# Mutations in a minibinder against a Rhodococcus MaoC-like domain-containing protein

The target is a MaoC-like domain-containing protein from Rhodococcus.

Target sequence: MNHAAPGDGQLRYAEDLVVGDEYDLGEYLVTAEEIMSFADHWDPLHIHTDVALAEASHFGTIIASGVHTLAVFQRLAVNRVFGNWHVVAGGALREVQFRAPVRADTYLRGSFSITAIGNTHPHWGRVTTIGTLSSRDSQPVMTLQMEMYVRRRPPPNEHSAL

Starting binder: NSDKSLMSKAFDALVLMYDDDLSEDEKQEYGKQFLRYFFEKIGLDKDELNKYLSMDREEFKRKTKEFLKSFAIDPEEFARQYRKKR

Here is the predicted structure of the unmutated complex.
Amino acid sequence: MNHAAPGDGQLRYAEDLVVGDEYDLGEYLVTAEEIMSFADHWDPLHIHTDVALAEASHFGTIIASGVHTLAVFQRLAVNRVFGNWHVVAGGALREVQFRAPVRADTYLRGSFSITAIGNTHPHWGRVTTIGTLSSRDSQPVMTLQMEMYVRRRPPPNEHSAL
Amino acid sequence: NSDKSLMSKAFDALVLMYDDDLSEDEKQEYGKQFLRYFFEKIGLDKDELNKYLSMDREEFKRKTKEFLKSFAIDPEEFARQYRKKR
């Protein structure tokens, strides 16, 4: 497994994906500046935006918004894997669990595995995955189920099957 | 068998938990292996894992299937697709 682009300029169809395959999405550094900037726009709770209030809080420090950790996972997944798939649309995010706080200057590593591929539609398959974002001590900080739709390979013309 | 990722080990065990060629005792032991690897990978509570590990056979089967469905996994279909590509 590596992050080299599979097939030059060729995106993967649902039929190219394999149930049980696991993808290492690499790491992302979450800085204090990014935590506060993200939360200022999208989740402005004081534990994410105000150093003094966060230090006085139960957490004792600034922590990232849970929504921010979900965005980090998606960025890693798109950059390493989904950008090479014929993704039609997202379907659902399910069972998103924020399992541990994420402190400033933490490296987060993503991974996901394909758990199902449903081919009930002629033009796309429903791909279900389980994803994990973990700190370097292998502590899971966020987990989710992700459902998306990926194009199916167009049927070949009968007369061009060679 | 070399040391694979936790999720790969979990999937290998899950397939064996639903392998009709194995005895019920063997299938249950693979089900326990699945849960140990899976709980570790996704960070689920060890106390919750221990509840599963202490169940009798019929409750273990039913509760583990419910657990898998909460993750949108149909274990029989998963096993079929996983074997096909391996």

Every structure and every effect on binding described here is a model's prediction rather than a measurement.

1. The first step pairs I42L with F71M and ranks about level with the starting design, which remains the baseline. Like isoleucine, the binder's Leu42 in helix 2 rests on target Thr143 and makes a backbone hydrogen bond to Arg99. In helix 4, Met71 trades phenylalanine's packing against target Ile130 and Gln145 for a backbone hydrogen bond to Gln145.

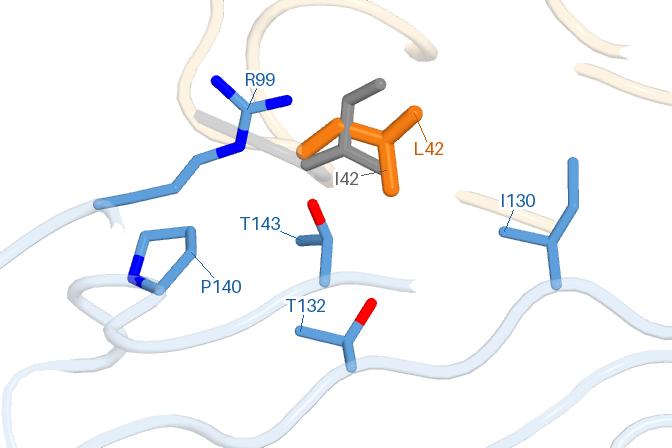
I42L is shown with the old side chain gray, the new one orange, and target residues including Arg99 and Thr143 blue. These views use one predicted model apiece and draw its polar contacts as dashes; the text goes by what most predictions agree on, which may be fewer bonds.

2. I42M alone ranks higher and becomes the baseline. Met42 keeps the contacts with target Arg99 and Thr143 and adds Thr132, perhaps because an unbranched chain reaches farther across the strands. Meanwhile, the binder's Met7 replaces Phe71 against target Ile130.

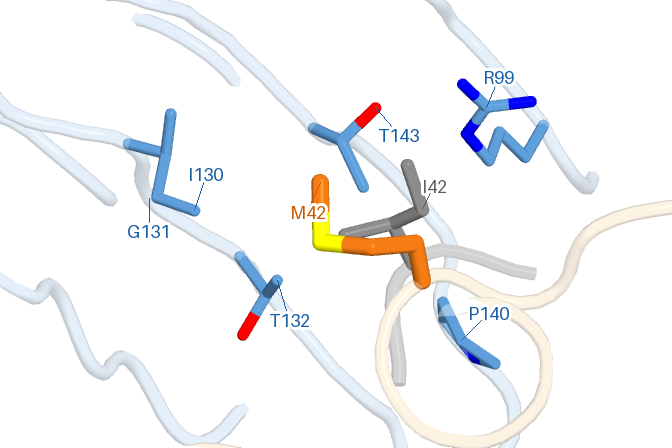
I42M is shown with target Arg99, Ile130, Thr132 and Thr143.

3. With F38D and K85Q, predicted binding is far weaker. In the baseline, Phe38 of helix 2 covers target Ile130, and Lys85 of helix 5 lies against target Val18. The model cannot place the variant reliably. A carboxylate facing isoleucine is a plausible cause, although the two mutations cannot be separated.

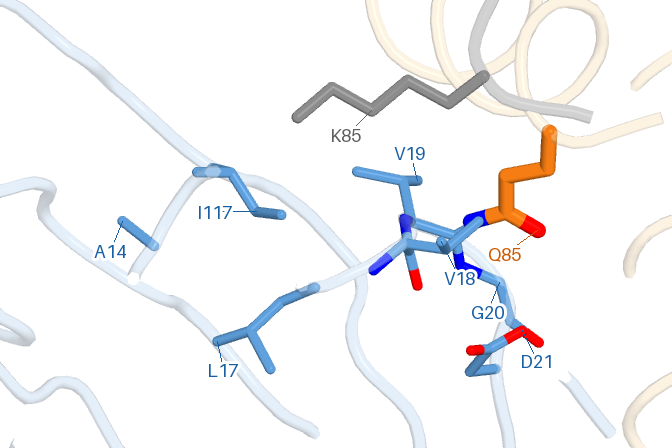
K85Q is overlaid on the baseline pose near target Val18, Val19 and Asp21.

4. K41Y with A72D comes out far behind in the prediction, and its placement is uncertain. The binder's Lys41 had formed a salt bridge with target Glu22 and a hydrogen bond to Ser111, while Ala72, in a loop, touched target Gln145. Tyrosine cannot replace the charge pair, and aspartate may be costly to shield from water.

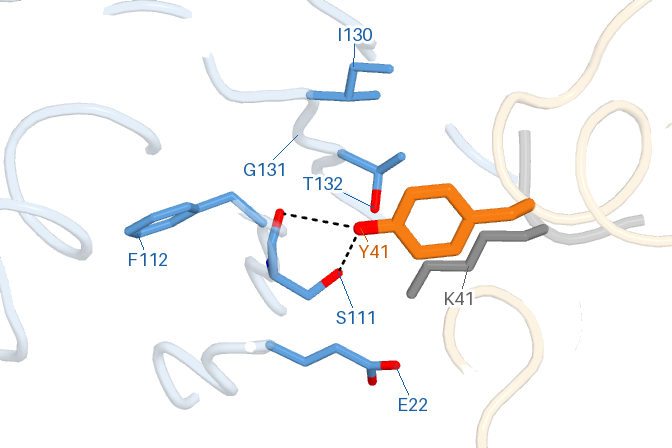
K41Y is shown beside target Glu22, Ser111 and Thr132.

5. Combining F11Y and F78D makes the design far less likely to bind, by the model, which finds no convincing arrangement. Phe11 of binder helix 1 normally lies over target Gly20 and Ser113, and Phe78 of helix 5 over target Val19 and Thr115. Exchanging a ring for a charge beside valine seems the harsher change, but either mutation could contribute.

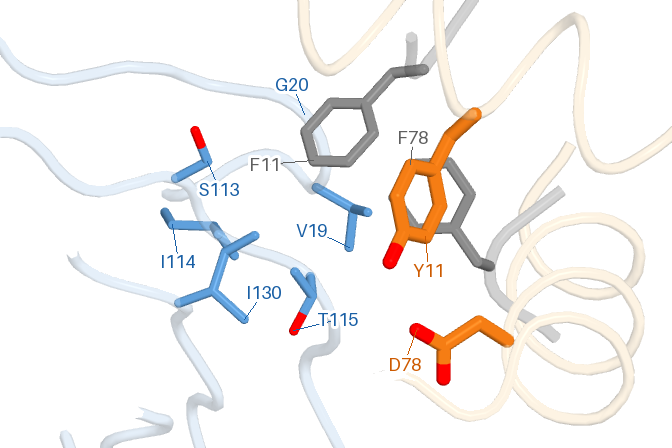
F11Y and F78D are shown with target Val19, Gly20, Ser113 and Thr115.

6. M42L and F71N leave the ranking essentially unchanged, so the baseline stays. Leu42 retains target Arg99 and Thr143 but exchanges Thr132 for Ile130, where the binder's Ile73 also takes over from Met7. Asn71 only grazes the target, as Phe71 does, suggesting that this ring is dispensable. The tie also cautions against treating methionine as uniquely suited to position 42.

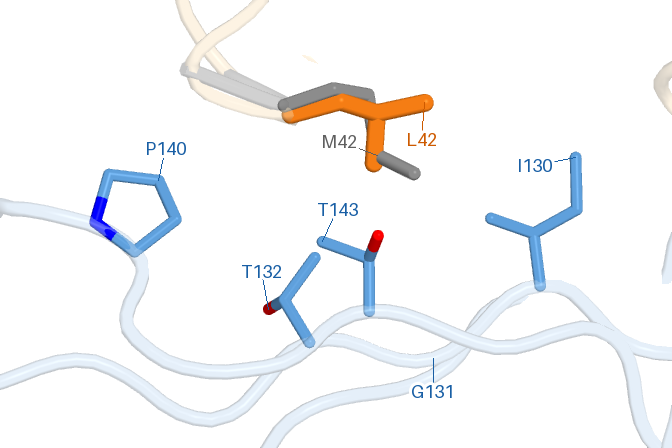
M42L appears with target Ile130, Thr132 and Thr143.

7. M7T plus Y82Q ranks far lower. In helix 1, Met7's contact with target Ile130 gives way to a threonine that touches and hydrogen-bonds to target Glu22. In helix 5, Gln82 scarcely reaches target Gly20, which Tyr82 had covered. The new polar contact apparently cannot make up for the lost packing.

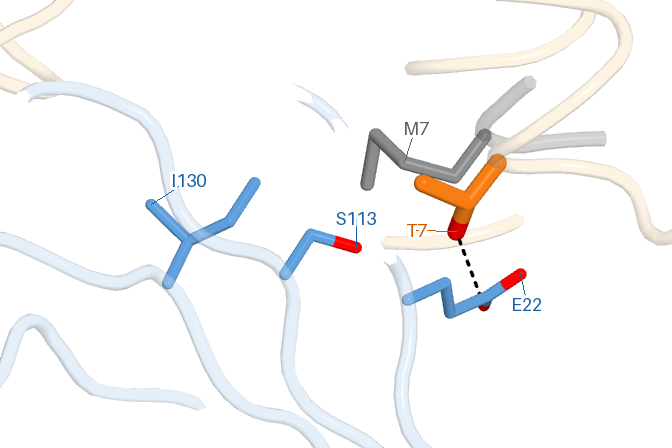
M7T is shown near target Glu22, Ser113 and Ile130.

8. A72G is predicted to bind about as well as the baseline and is not adopted. Removing the methyl group loosens the contact with target Gln145, which suggests that it contributes little.

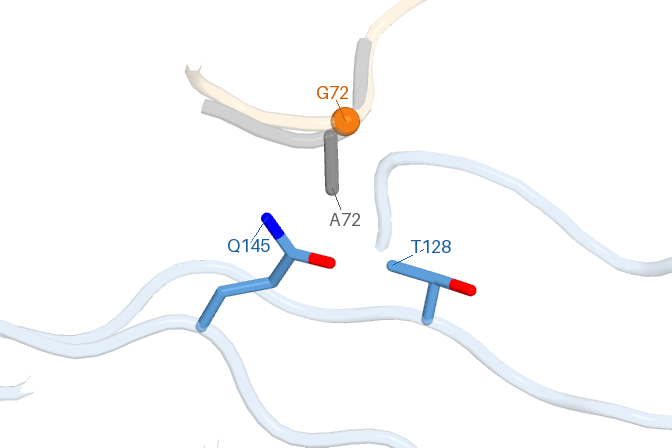
A72G is shown with target Thr128 and Gln145.

9. Pairing F11Y with M42D gives far weaker predicted binding. No dependable complex emerges to show what replaces Phe11 on target Gly20 and Ser113, or Met42 on target Thr132 and Thr143. Aspartate probably suits poorly a site that accepts isoleucine, leucine and methionine. Since Tyr11 again accompanies an aspartate, its own effect remains unknown.

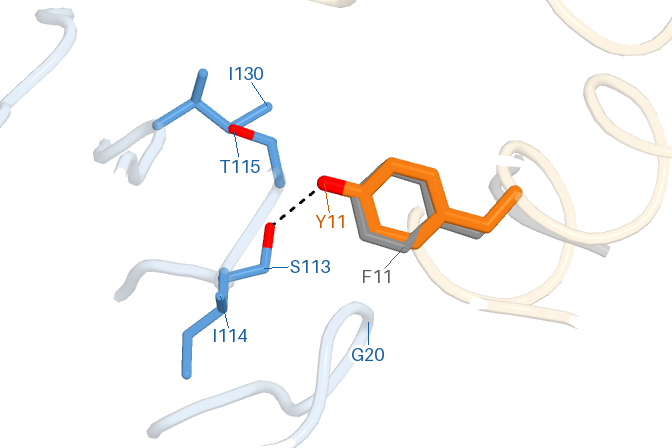
F11Y appears with target Gly20, Ser113 and Thr115.

10. S5K and F11N together rank far lower, with no well-defined binding position. The mutations remove Ser5, a binder loop residue hydrogen-bonded to target Glu22, and the ring covering target Gly20 and Ser113. Glycine leaves backbone exposed for a flat ring to lie on, and a small, polar asparagine would probably cover it poorly.

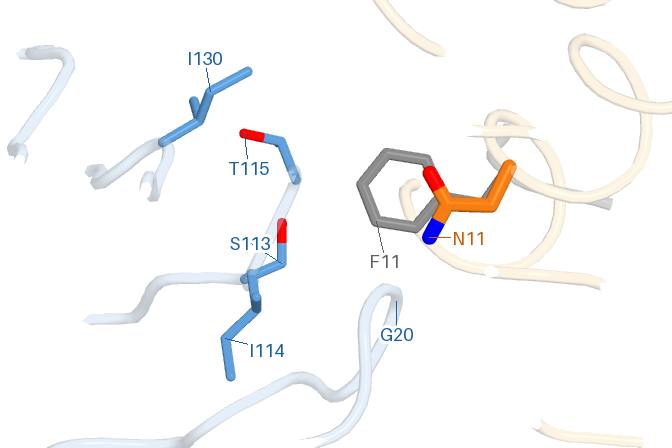
F11N is shown against target Gly20, Ser113 and Thr115.

11. A72F is predicted to bind worse. Whereas alanine touched target Gln145, phenylalanine settles on Thr115 and Ile130. The binder's Ile73 shifts from target Thr115 to Thr128, and Met7 loses target Ile130. The ring seems to compete for surface that its neighbors already cover.

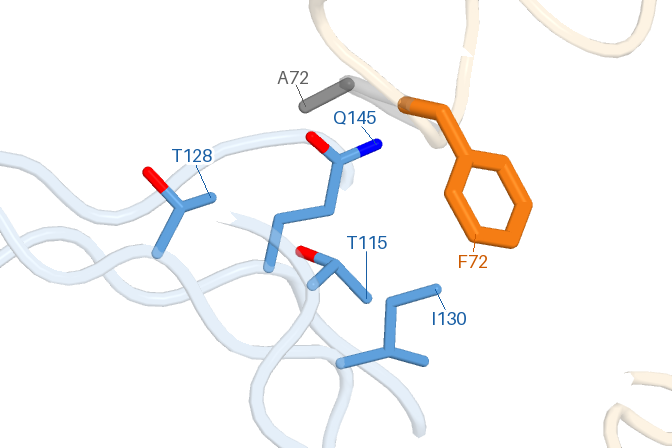
A72F is shown among target Thr115, Thr128, Ile130 and Gln145.

12. F71Y with Q81E comes out ahead in the prediction, and both mutations are carried forward. Tyr71 sits against target Gln145, which phenylalanine only brushed. Glu81 in helix 5 stays on target Val19 but loses glutamine's hydrogen bond to the Ile117 backbone. Closer packing at position 71 may explain the gain, though this step does not isolate it.

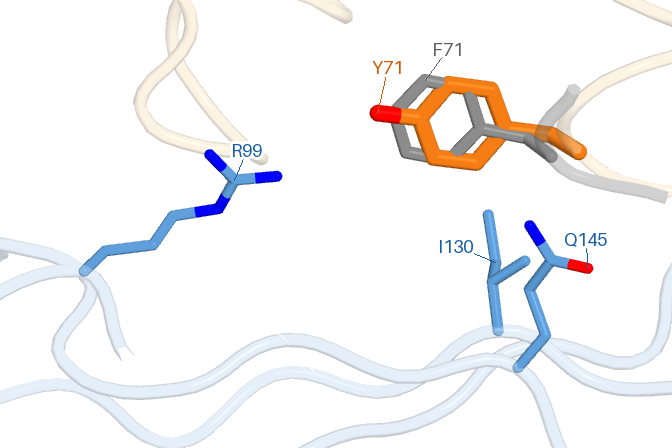
F71Y is shown with target Arg99, Ile130 and Gln145.

13. I73E ranks lower than this new baseline. The loop residue gives up packing against target Thr115 for a salt bridge with Arg126, and the binder's Phe11 loses target Gly20. The charge pair appears to be worth less than the packing it replaces.

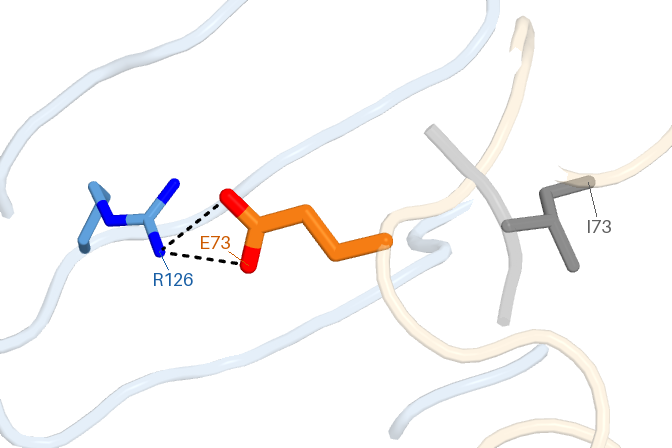
I73E is shown with target Arg126, the old binder overlaid on the new pose.

14. With G43A and F78Y, the model finds binding far less likely and cannot settle on an orientation. Gly43 occupies a binder loop skirting target Arg99 and Pro140, while Phe78 covers target Val19, Gly20 and Thr115. The loop may need glycine's backbone freedom, or the ring's site may not accommodate a hydroxyl.

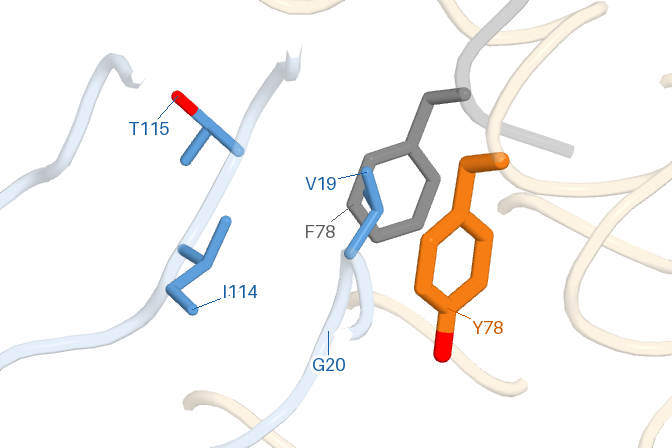
F78Y appears with target Val19, Gly20 and Thr115.

15. S5N plus M7K falls far behind in the prediction. Asn5 finds no lasting replacement for serine's hydrogen bond to target Glu22. Lys7 abandons methionine's place on target Ile130 and hardly meets Glu22, despite their opposite charges. The binder's Lys41 also loses target Thr132, suggesting that this whole edge loosens.

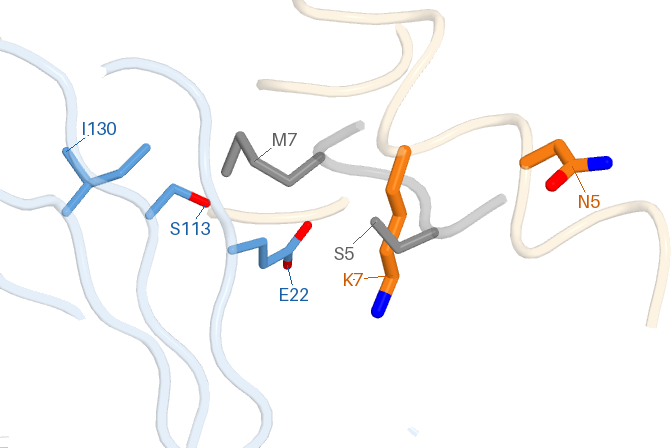
M7K and S5N are shown with target Glu22, Ser113 and Ile130.

16. Predicted binding is stronger with D3S and L44E, which both enter the baseline. Leu44 lay at the fringe of target Arg99, whereas Glu44 forms a salt bridge with it, and the binder's Tyr71 gains a hydrogen bond to the same arginine. Loop position 3 has no consistent target contact before or after, so the charge pair is the likelier explanation.

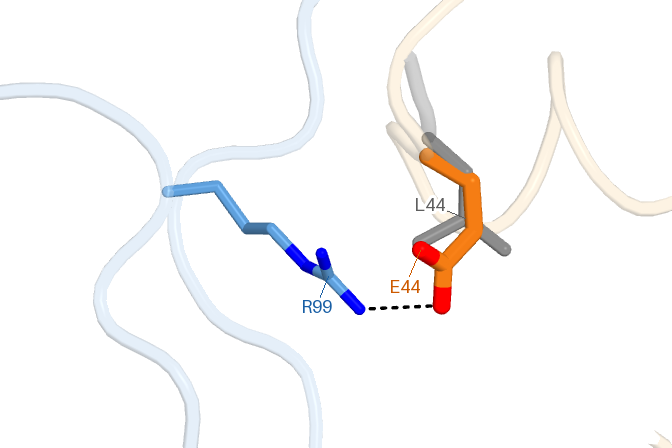
L44E is shown beside target Arg99.

17. M7T with A72G is predicted to bind worse. Thr7 again takes up target Glu22 in place of Ile130. Position 72 stays marginal, but the binder's Ser70 and Tyr71 lose their hold on target Gln145. A salt bridge from Lys41 to target Glu22 and packing of Met42 on target Ile130 do not compensate. Because A72G alone was neutral on an earlier baseline, suspicion falls mainly on Thr7.

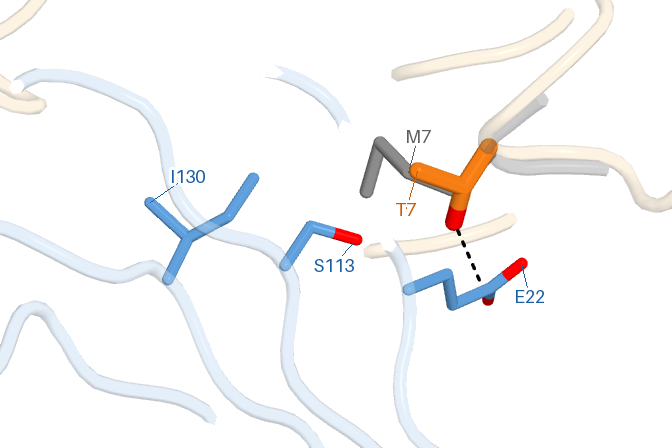
M7T appears with target Glu22, Ser113 and Ile130.

18. F11W with A72R ranks higher, and both are kept. Trp11 preserves the contacts with target Gly20 and Ser113, extends to Thr115 and Ile130, and hydrogen-bonds to Ser113, as suits a broad ring with an NH group. Unlike the peripheral alanine, Arg72 hydrogen-bonds to target Gln145 and lies against Arg94 despite their like charges. Binder Met7 gains target Glu22 and Met42 gains target Ile130, while Tyr71 loses its bond to target Arg99. Either mutation, or both, may supply the advantage.

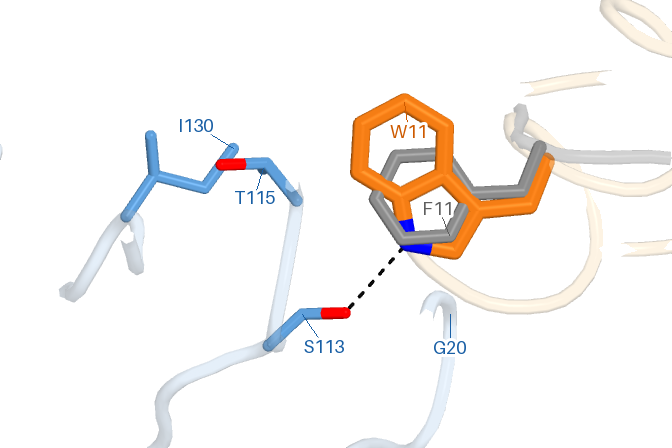
F11W is shown with target Gly20, Ser113, Thr115 and Ile130.

The design from step 18 is the best overall. Carrying D3S, F11W, I42M, L44E, F71Y, A72R and Q81E, it ranks far higher than the start, and its interface is confidently predicted.

Final binder: NSSKSLMSKAWDALVLMYDDDLSEDEKQEYGKQFLRYFFEKMGEDKDELNKYLSMDREEFKRKTKEFLKSYRIDPEEFAREYRKKR

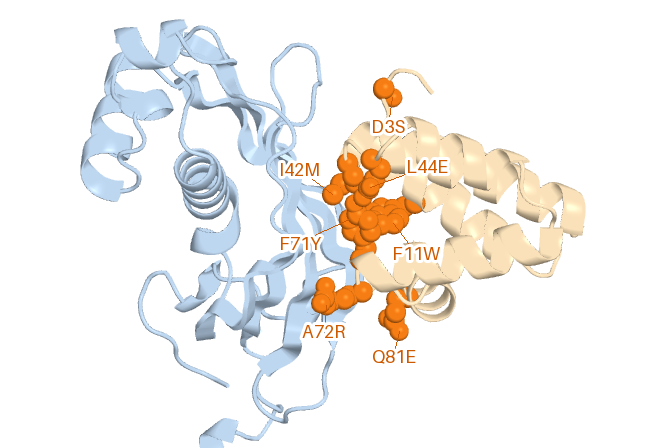
The final complex shows the target in pale blue, the binder in pale orange and the mutated side chains as orange spheres.

The predictions favor a binder that spreads nonpolar side chains across the target's strands. Binder Met7, Phe38 and Met42 gather around target Ile130, with leucine also tolerated at 42. Aromatic rings at binder positions 11, 78 and 82 cover target Gly20, and Trp11, Phe78 and Ile73 share target Thr115.

Around this core, the model favors matched polar partners: binder Ser5 and Lys41 for target Glu22, and an acidic side chain at 44 for target Arg99. Binder positions 71 and 72 are more permissive, with tyrosine and arginine engaging target Gln145 in the best design.

The predictions argue against charged or small polar residues at binder positions 7, 11, 38, 42, 73, 78 and 82, although most of that evidence comes from paired mutations. They also disfavor phenylalanine at 72, the pairing of Ala43 with Tyr78, and new hydrogen bonds or salt bridges that come at the cost of core packing.